The target was a glyoxalase from Flavobacteriales.

Target sequence: MTSKIELRENLNIEISESVTAEELFQNTVLRPVIKLQNDVFMTHFFHYLNNMKINWESFSSEKRNTFIENSFQKDNILKNTYIGMVIGMMDAEELQIYYKENKMFNKRIINMITERLKSQIVK

Starting minibinder sequence: PDQDIPEMSEAEQREKLRQIQERLREAGPGGLSAAELEVLHTQAVEQIQIAFLQAPNNGDNEEVENDPGGKAEDAHYDGLFAAHRTIRRWQAQ

Predicted complex (target, then binder):
Amino acid sequence: MTSKIELRENLNIEISESVTAEELFQNTVLRPVIKLQNDVFMTHFFHYLNNMKINWESFSSEKRNTFIENSFQKDNILKNTYIGMVIGMMDAEELQIYYKENKMFNKRIINMITERLKSQIVK
Amino acid sequence: PDQDIPEMSEAEQREKLRQIQERLREAGPGGLSAAELEVLHTQAVEQIQIAFLQAPNNGDNEEVENDPGGKAEDAHYDGLFAAHRTIRRWQAQ
Repeated sequence: MTSKIELRENLNIEISESVTAEELFQNTVLRPVIKLQNDVFMTHFFHYLNNMKINWESFSSEKRNTFIENSFQKDNILKNTYIGMVIGMMDAEELQIYYKENKMFNKRIINMITERLKSQIVK
Repeated sequence: PDQDIPEMSEAEQREKLRQIQERLREAGPGGLSAAELEVLHTQAVEQIQIAFLQAPNNGDNEEVENDPGGKAEDAHYDGLFAAHRTIRRWQAQ
């Protein structure tokens, strides 16, 4: 049986004793999980655009960036769906760490996903 | 192409949302035809696009607490998304 951790790419991020526990979690758990889930994130976001009847091809790069930013900032259902796709890939010990600072981690998760989508869609 | 700010004021946007919400409340589930639901869906989506694309740039300043004007704007977004979800749910019936 393949564990959730085994699904993740080894990002070869060096662990320094000078980083905070939160930075450690971000680099060793959040970044690898977000990379793992990239195709799911893209698929869901295009489904979201389709439900909004958006002619994405007609949007300028500026409109695309603004729409992505504001959808994740203002649409709590979208936000919580993506958070769920990330935390659902954690094991129980990781999830316990997440809940110690979940408000802060949620902000980091949404920021990383927003930037990841912008980098792939704006081209 | 230069992107123009949408022509709707905040007051006009709130009134349009109120009209959509009233139509949904008066009809209830099953009270609107598929064609009527599609018109409302188009209207709700248009309002979401206007709100997202005409909003002022917030920048990197994260002063969202103790901003009563910001809370009123959040209520507008919440109303738009609730109306949109309701329309989509009824369309799937």

All structures and binding changes described here were predicted by a computational model, and none was measured.

## Trial 1: V45S

The binder's V45, in helix 2, rested against the target's M52. Replacing it with serine raised predicted affinity sharply, and this variant became the current lead.

S45 kept the contact with target M52 and also reached K53. Elsewhere, binder T42 packed against target K53, binder Q49 hydrogen bonded to the target's M52 backbone, and binder D2 formed a salt bridge with target K63. A smaller, polar side chain probably let the helix settle closer to this surface.

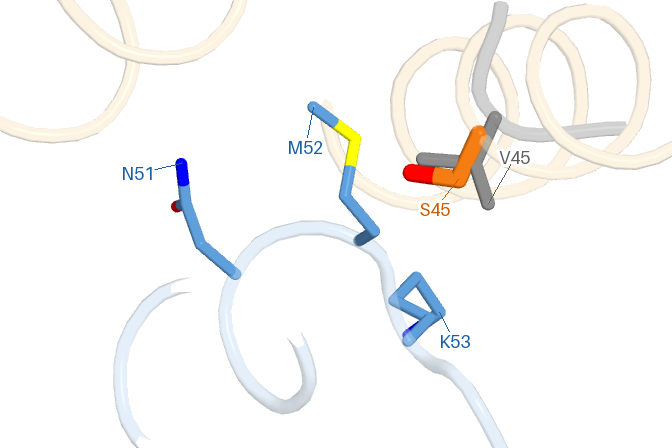
V45S beside target N51, M52 and K53, with the old side chain in gray, the new one in orange and target residues in blue. Each close-up shows one of several predicted models, with close polar atoms joined by dashes; a bond that most other predictions lack is treated as absent in the text.

## Trial 2: L53V

Further along helix 2, L53V shortened a leucine that lay against the target's F59, K63, T66 and F67. Predicted affinity fell steeply, so the leucine stayed.

Valine only grazed target K63, although binder F81 picked up a contact with target M52. Valine is also hydrophobic, but it branches nearer the backbone and apparently lacked the reach to cover this patch.

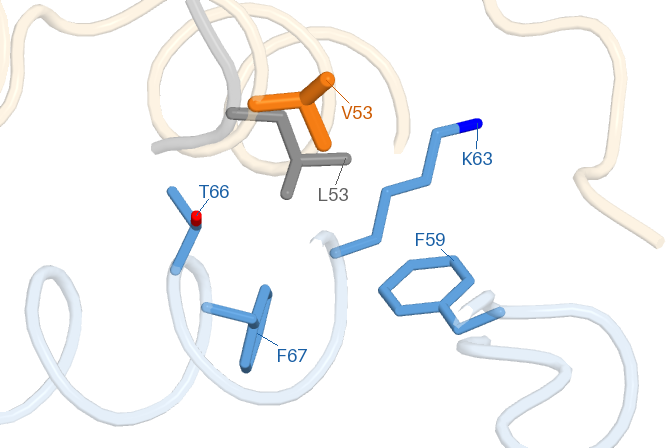
L53V with target F59, K63, T66 and F67.

## Trial 3: I48A, L53Y and F81Y

I48A trimmed a helix 2 residue touching target M52, L53Y put a ring at the target patch around F67, and F81Y added a hydroxyl to a helix 4 residue lying on target K74 and D75. The combination caused a large fall in predicted affinity and was dropped.

The model could not place this binder with confidence, so there were no reliable new contacts to interpret. Lost packing at position 48 and crowding at 53 are both plausible, but neither was isolated.

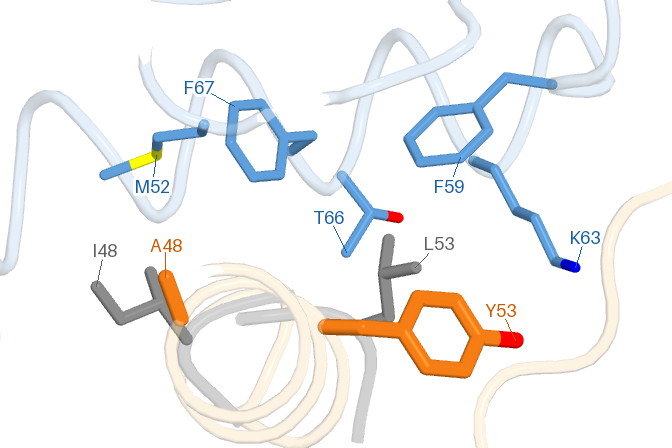
L53Y and I48A with target M52, F59, K63, T66 and F67.

## Trial 4: F52L

The binder's F52, in helix 2, contacted target F67, N70, S71 and K74, and its backbone hydrogen bonded to N70. With leucine there, predicted affinity rose, and F52L joined V45S in the current lead.

Leucine preserved all of those interactions. Binder F81 gained target M52, while the salt bridges from binder D2 to target K63 and binder E73 to target K74 disappeared. These contacts do not readily explain the gain, though leucine may have fitted the site more easily than a rigid ring.

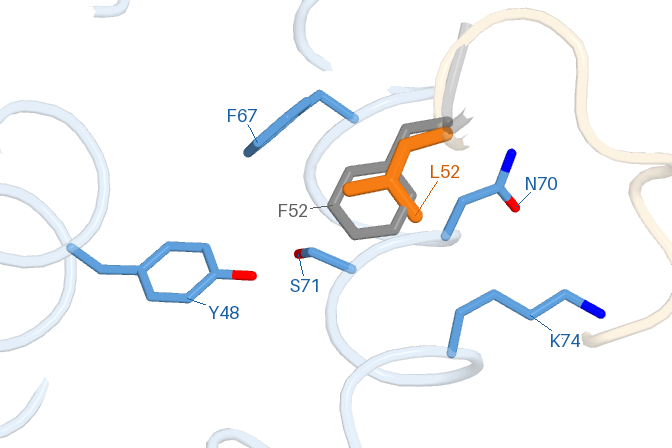
F52L among target Y48, F67, N70, S71 and K74.

## Trial 5: P1D and Y77F

P1D changed the binder's first residue, which had no stable target contact, and Y77F removed the hydroxyl from a helix 4 ring lying against target K74. Predicted affinity was essentially unchanged, and the pair was not kept.

D1 found no partner, and F77 packed as the tyrosine had, suggesting that the hydroxyl mattered little. Binder D2 touched target K63 again and binder E73 recovered its salt bridge to target K74, without a net benefit.

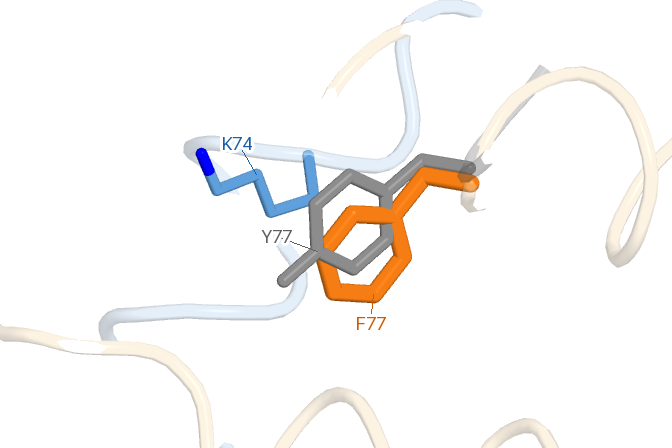
Y77F next to target K74.

## Trial 6: P1R and S45V

P1R placed arginine at the free N-terminus, while S45V restored valine where serine had touched target M52 and K53. Predicted affinity fell, leaving the current lead in place.

R1 merely brushed target S58, and V45 held target M52 but lost K53. The reversion is the likelier cause, since the opposite mutation had helped by itself in trial 1.

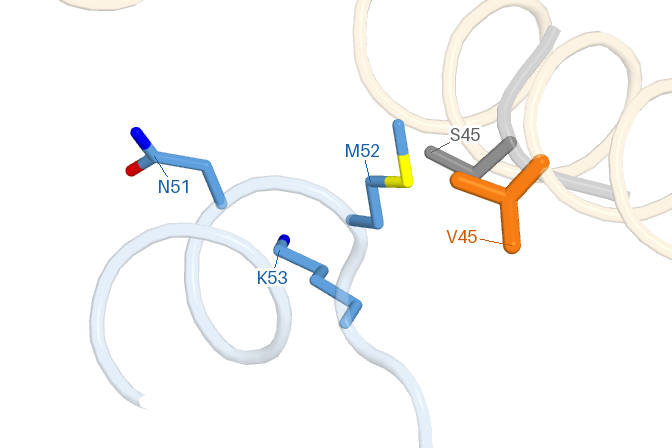
S45V with target N51, M52 and K53.

## Trial 7: P1S

The binder's terminal proline, still without a steady partner, was changed to serine. This left predicted affinity about level, and the current lead retained proline.

S1 made only a glancing contact with target S58. Chain ends are often mobile, which may be why this side chain had so little influence.

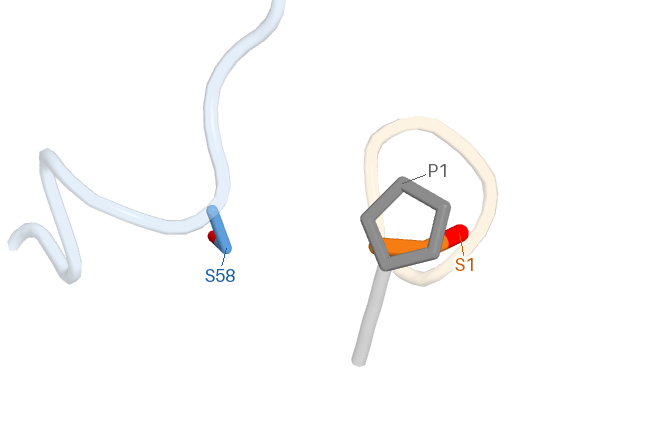
P1S near target S58.

## Trial 8: H41Y

In helix 2, binder H41 hydrogen bonded to the backbone of target N51 and leaned on target K53. Tyrosine at this position lowered predicted affinity and was rejected.

Y41 made both contacts too, and binder D2 regained its salt bridge to target K63. However, binder S45 lost its packing against target M52, as did binder H84 against target N51. The larger ring may have held its neighbours away from the target.

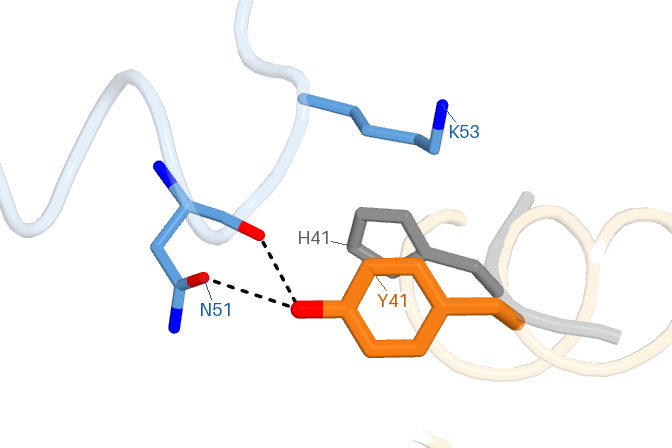
H41Y beside target N51 and K53.

## Trial 9: Q49A and D74Q

Q49A cut back a helix 2 glutamine that touched target I54, and D74Q neutralized a helix 4 aspartate with no lasting target contact. Predicted affinity rose, and both mutations entered the current lead.

A49 only skimmed target I54 and F67, whereas Q74 formed a new hydrogen bond to the backbone of target K74. Binder D2 also paired with target K63 again. Glutamine's extra reach at 74 could explain the gain, as could reduced bulk at 49, but the two were not tested separately.

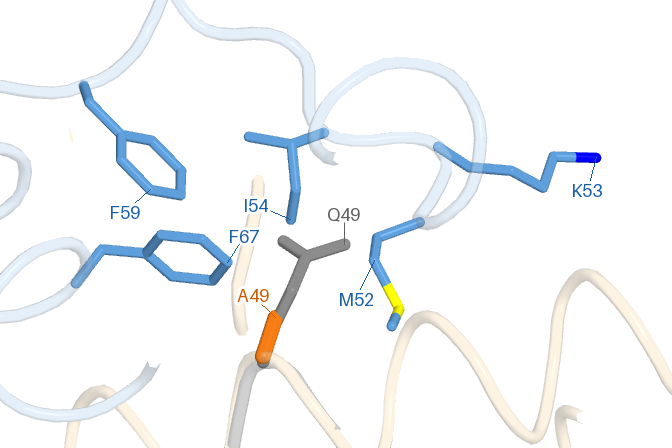
Q49A with target M52, K53, I54, F59 and F67.

## Trial 10: P1S, D67S and Y77F

Of the three binder residues mutated here, P1 lightly touched target S58, D67 sat in a loop without a steady partner, and Y77 lay against target K74. Together the mutations raised predicted affinity, and all were carried forward.

Neither serine engaged the target, and F77 stayed on target K74. New hydrogen bonds appeared elsewhere, from the binder's A55 backbone to target N70 and from binder D60 to target N111, suggesting a loop adjustment. P1S and Y77F had appeared in neutral trials, which hints at D67S, but those trials used an earlier lead and D67S was never tried alone.

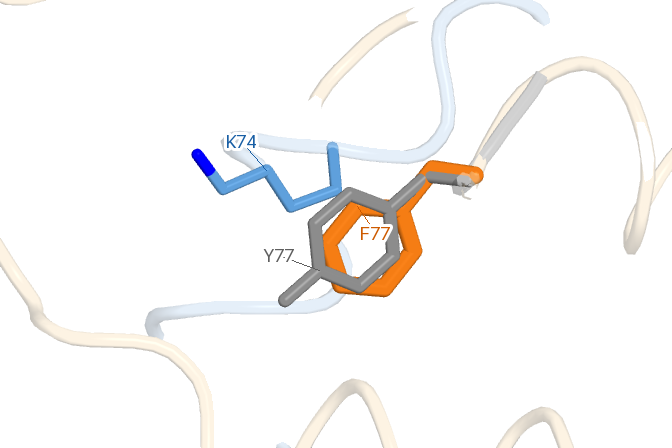
Y77F against target K74.

## Trial 11: D60Q

D60Q replaced the binder loop aspartate that had just gained a hydrogen bond to target N111. Predicted affinity hardly moved, so D60 remained.

Glutamine gave up that bond and lay against target K107 instead. Either one contact compensated for the other, or neither contributed much, as is common for polar groups competing with water.

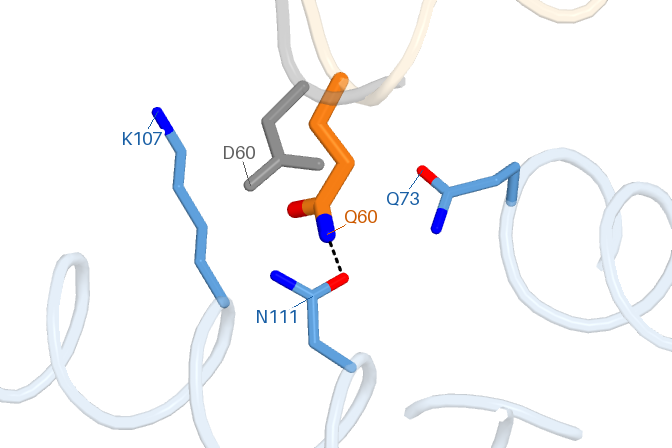
D60Q with target Q73, K107 and N111.

## Trial 12: R88K

The binder's R88, in helix 4, donated a hydrogen bond to target N51. Exchanging it for lysine made no appreciable difference to predicted affinity, and the current lead kept arginine.

K88 preserved the positive charge but scarcely reached target N51. The original hydrogen bond therefore seems to have been dispensable.

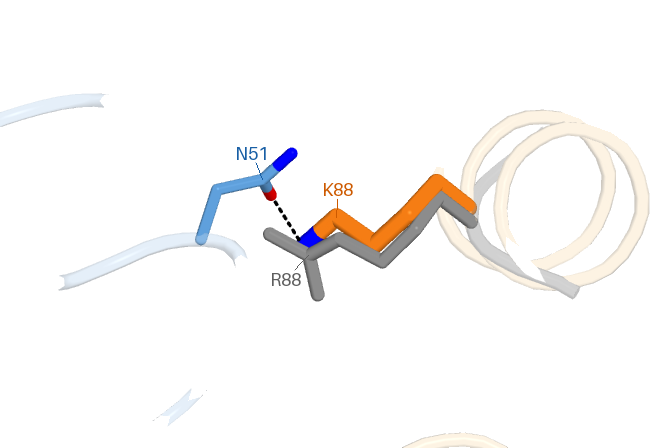
R88K near target N51.

## Trial 13: E38S

E38S removed the helix 2 glutamate that formed a salt bridge with target K53. Predicted affinity held roughly steady, and the mutation was not adopted.

Serine made only slight contact with target K53, and binder T42 stopped packing against that lysine. Surface salt bridges often contribute little because both charges are already well solvated when apart, which may have applied here.

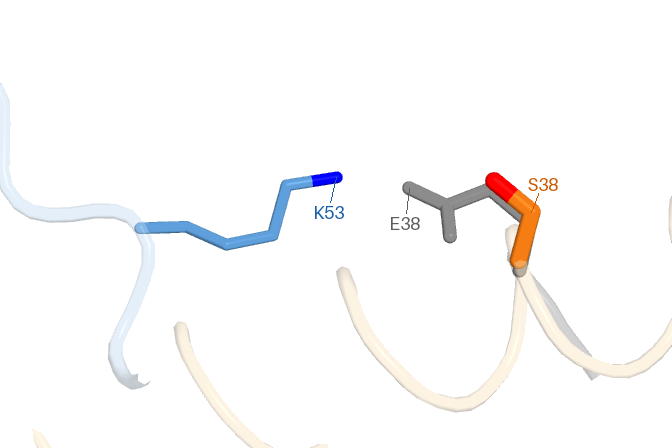
E38S beside target K53.

## Trial 14: L53R

L53R introduced a long, charged side chain where the binder's leucine touched target K63, T66 and F67. The result was a fall in predicted affinity, and leucine was retained.

R53 only brushed target K63 and T66. Binder D2 lost its hydrogen bond to the target's S60 backbone and its packing on K63, and binder L52 lost target S71. Arginine probably suited this partly nonpolar patch poorly, especially beside a lysine. Taken with the valine result, this suggests that both shape and hydrophobicity mattered.

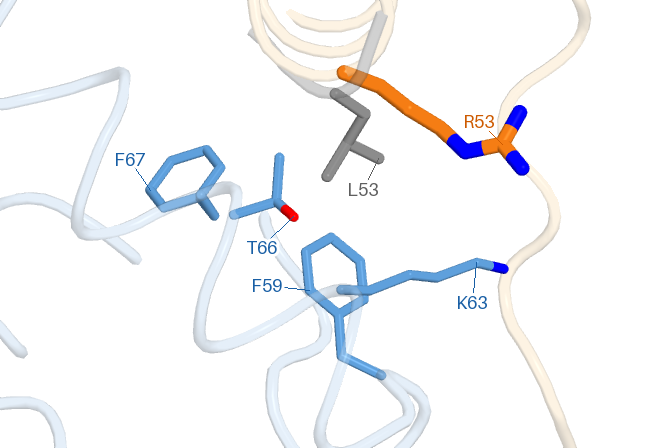
L53R with target F59, K63, T66 and F67.

## Trial 15: I48L, F77S and D78E

Before these mutations, binder I48 rested on target M52, binder F77 on target K74, and binder D78 lay at the fringe of target K74 and N76. Predicted affinity fell with the triple change, and none of it was kept.

L48 still met target M52, but S77 and E78 had no stable contacts. Binder L52 also lost target S71, binder D60 its hydrogen bond to target N111, and binder E62 its salt bridge to target K107. Removing the ring from the nonpolar stem of target K74 is a plausible cause, though the other mutations may have contributed.

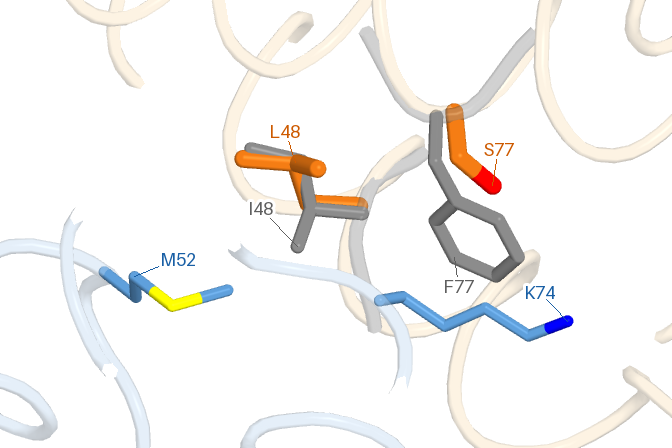
I48L and F77S with target M52 and K74.

## Trial 16: E65I, F77S and F81N

E65I altered a helix 3 residue that grazed target Q73. The other mutations removed two helix 4 rings, F77 from target K74 and F81 from target M52, K74 and D75. Predicted affinity fell sharply, and the current lead stood.

I65 made no steady contact, while S77 and N81 kept only faint contact with the rings' former partners. Small polar residues probably could not replace that broad packing surface, although each mutation's share of the loss is unknown.

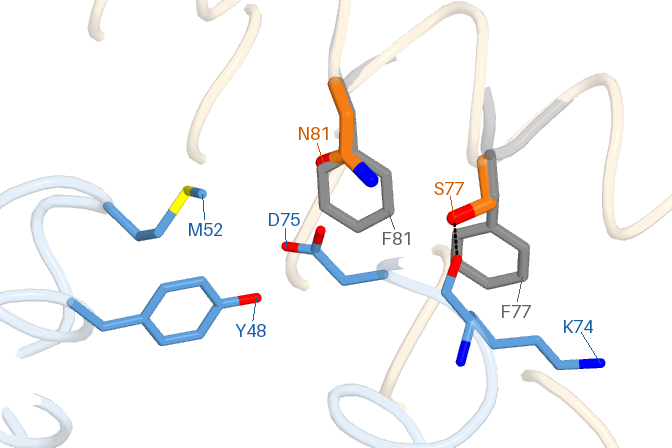
F81N and F77S with target Y48, M52, K74 and D75.

## Trial 17: F81Y

This time F81Y was made alone, adding a hydroxyl to the binder ring that spanned target M52, K74 and D75. Predicted affinity stayed about the same, and phenylalanine remained in the current lead.

Y81 covered the same residues, although binder L53 lost target F67 and binder A55 lost its backbone hydrogen bond to target N70. Either ring seemed acceptable, which points toward I48A or L53Y as the source of the fall in trial 3.

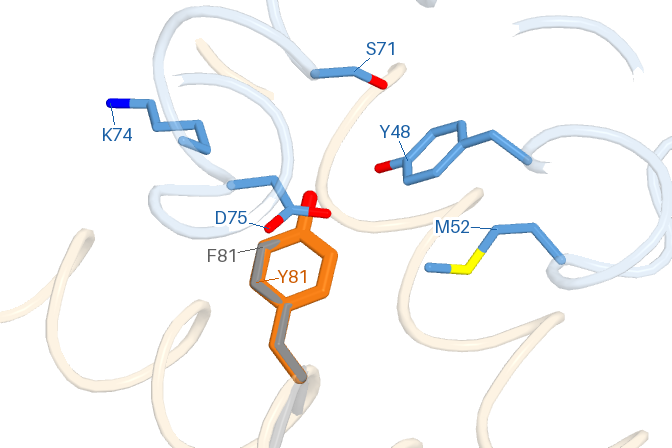
F81Y among target Y48, M52, S71, K74 and D75.

## Trial 18: S45M and L52V

S45M enlarged the binder serine beside target M52 and K53, and L52V shortened the binder leucine contacting target F67, N70, S71 and K74. A large fall in predicted affinity followed, and both were discarded.

M45 touched only target M52. V52 kept target F67 and N70, including the backbone hydrogen bond, but lost S71 and K74. Binder T42 also came away from target K53, and binder H84 from target N51. Excess bulk at 45 and insufficient reach at 52 may both have contributed.

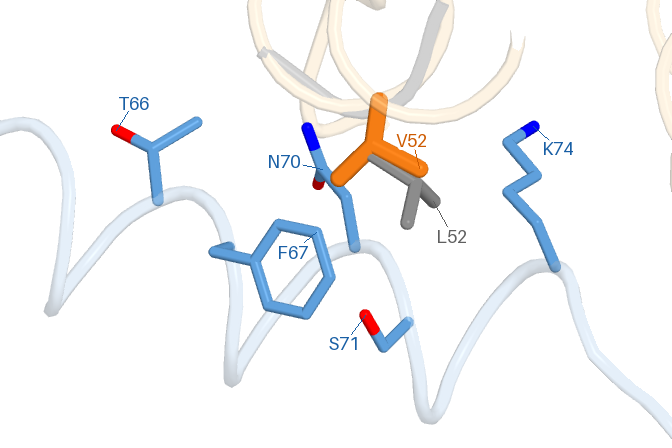
L52V with target T66, F67, N70, S71 and K74.

## The best design and what the predictions favor

The best design came from trial 10 and carried P1S, V45S, Q49A, F52L, D67S, D74Q and Y77F. Its predicted affinity was far above that of the start, and its interface was modelled with confidence.

Final sequence: SDQDIPEMSEAEQREKLRQIQERLREAGPGGLSAAELEVLHTQASEQIAIALLQAPNNGDNEEVENSPGGKAEQAHFDGLFAAHRTIRRWQAQ

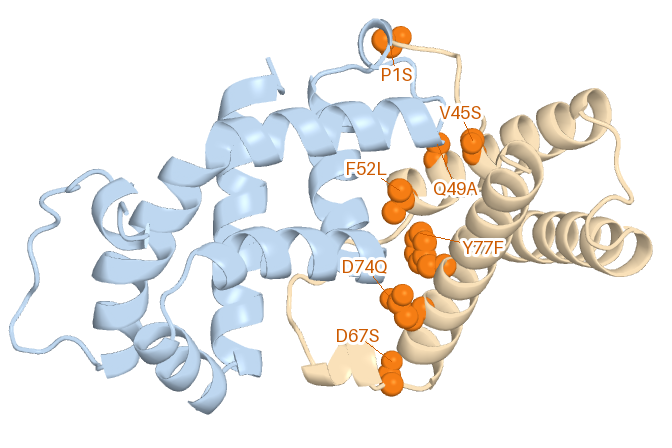
The final complex, with the target in pale blue, the binder in pale orange and side chains that differ from the start as orange spheres.

Against this target, the predictions favor closely fitted packing from binder helices 2 and 4. Along the target's N51, M52 and K53, they prefer a small serine at binder position 45 and histidine over tyrosine at 41, with binder I48 and H84 also resting on target M52. Around target F67, they favor leucine at both binder positions 52 and 53.

On helix 4, they favor aromatic rings at 77 and 81 against target K74 and its surroundings, with phenylalanine or tyrosine tolerated, although the rings were removed only alongside other mutations. Binder A49 and Q74 are supported as a pair. Binder position 1 and the polar contacts at 38, 60 and 88 appear forgiving when changed individually.

The changes to avoid, by these predictions, are extra bulk at 41 or 45, a shorter or positively charged residue at 53, and probably valine at 52 or small polar replacements for the helix 4 rings.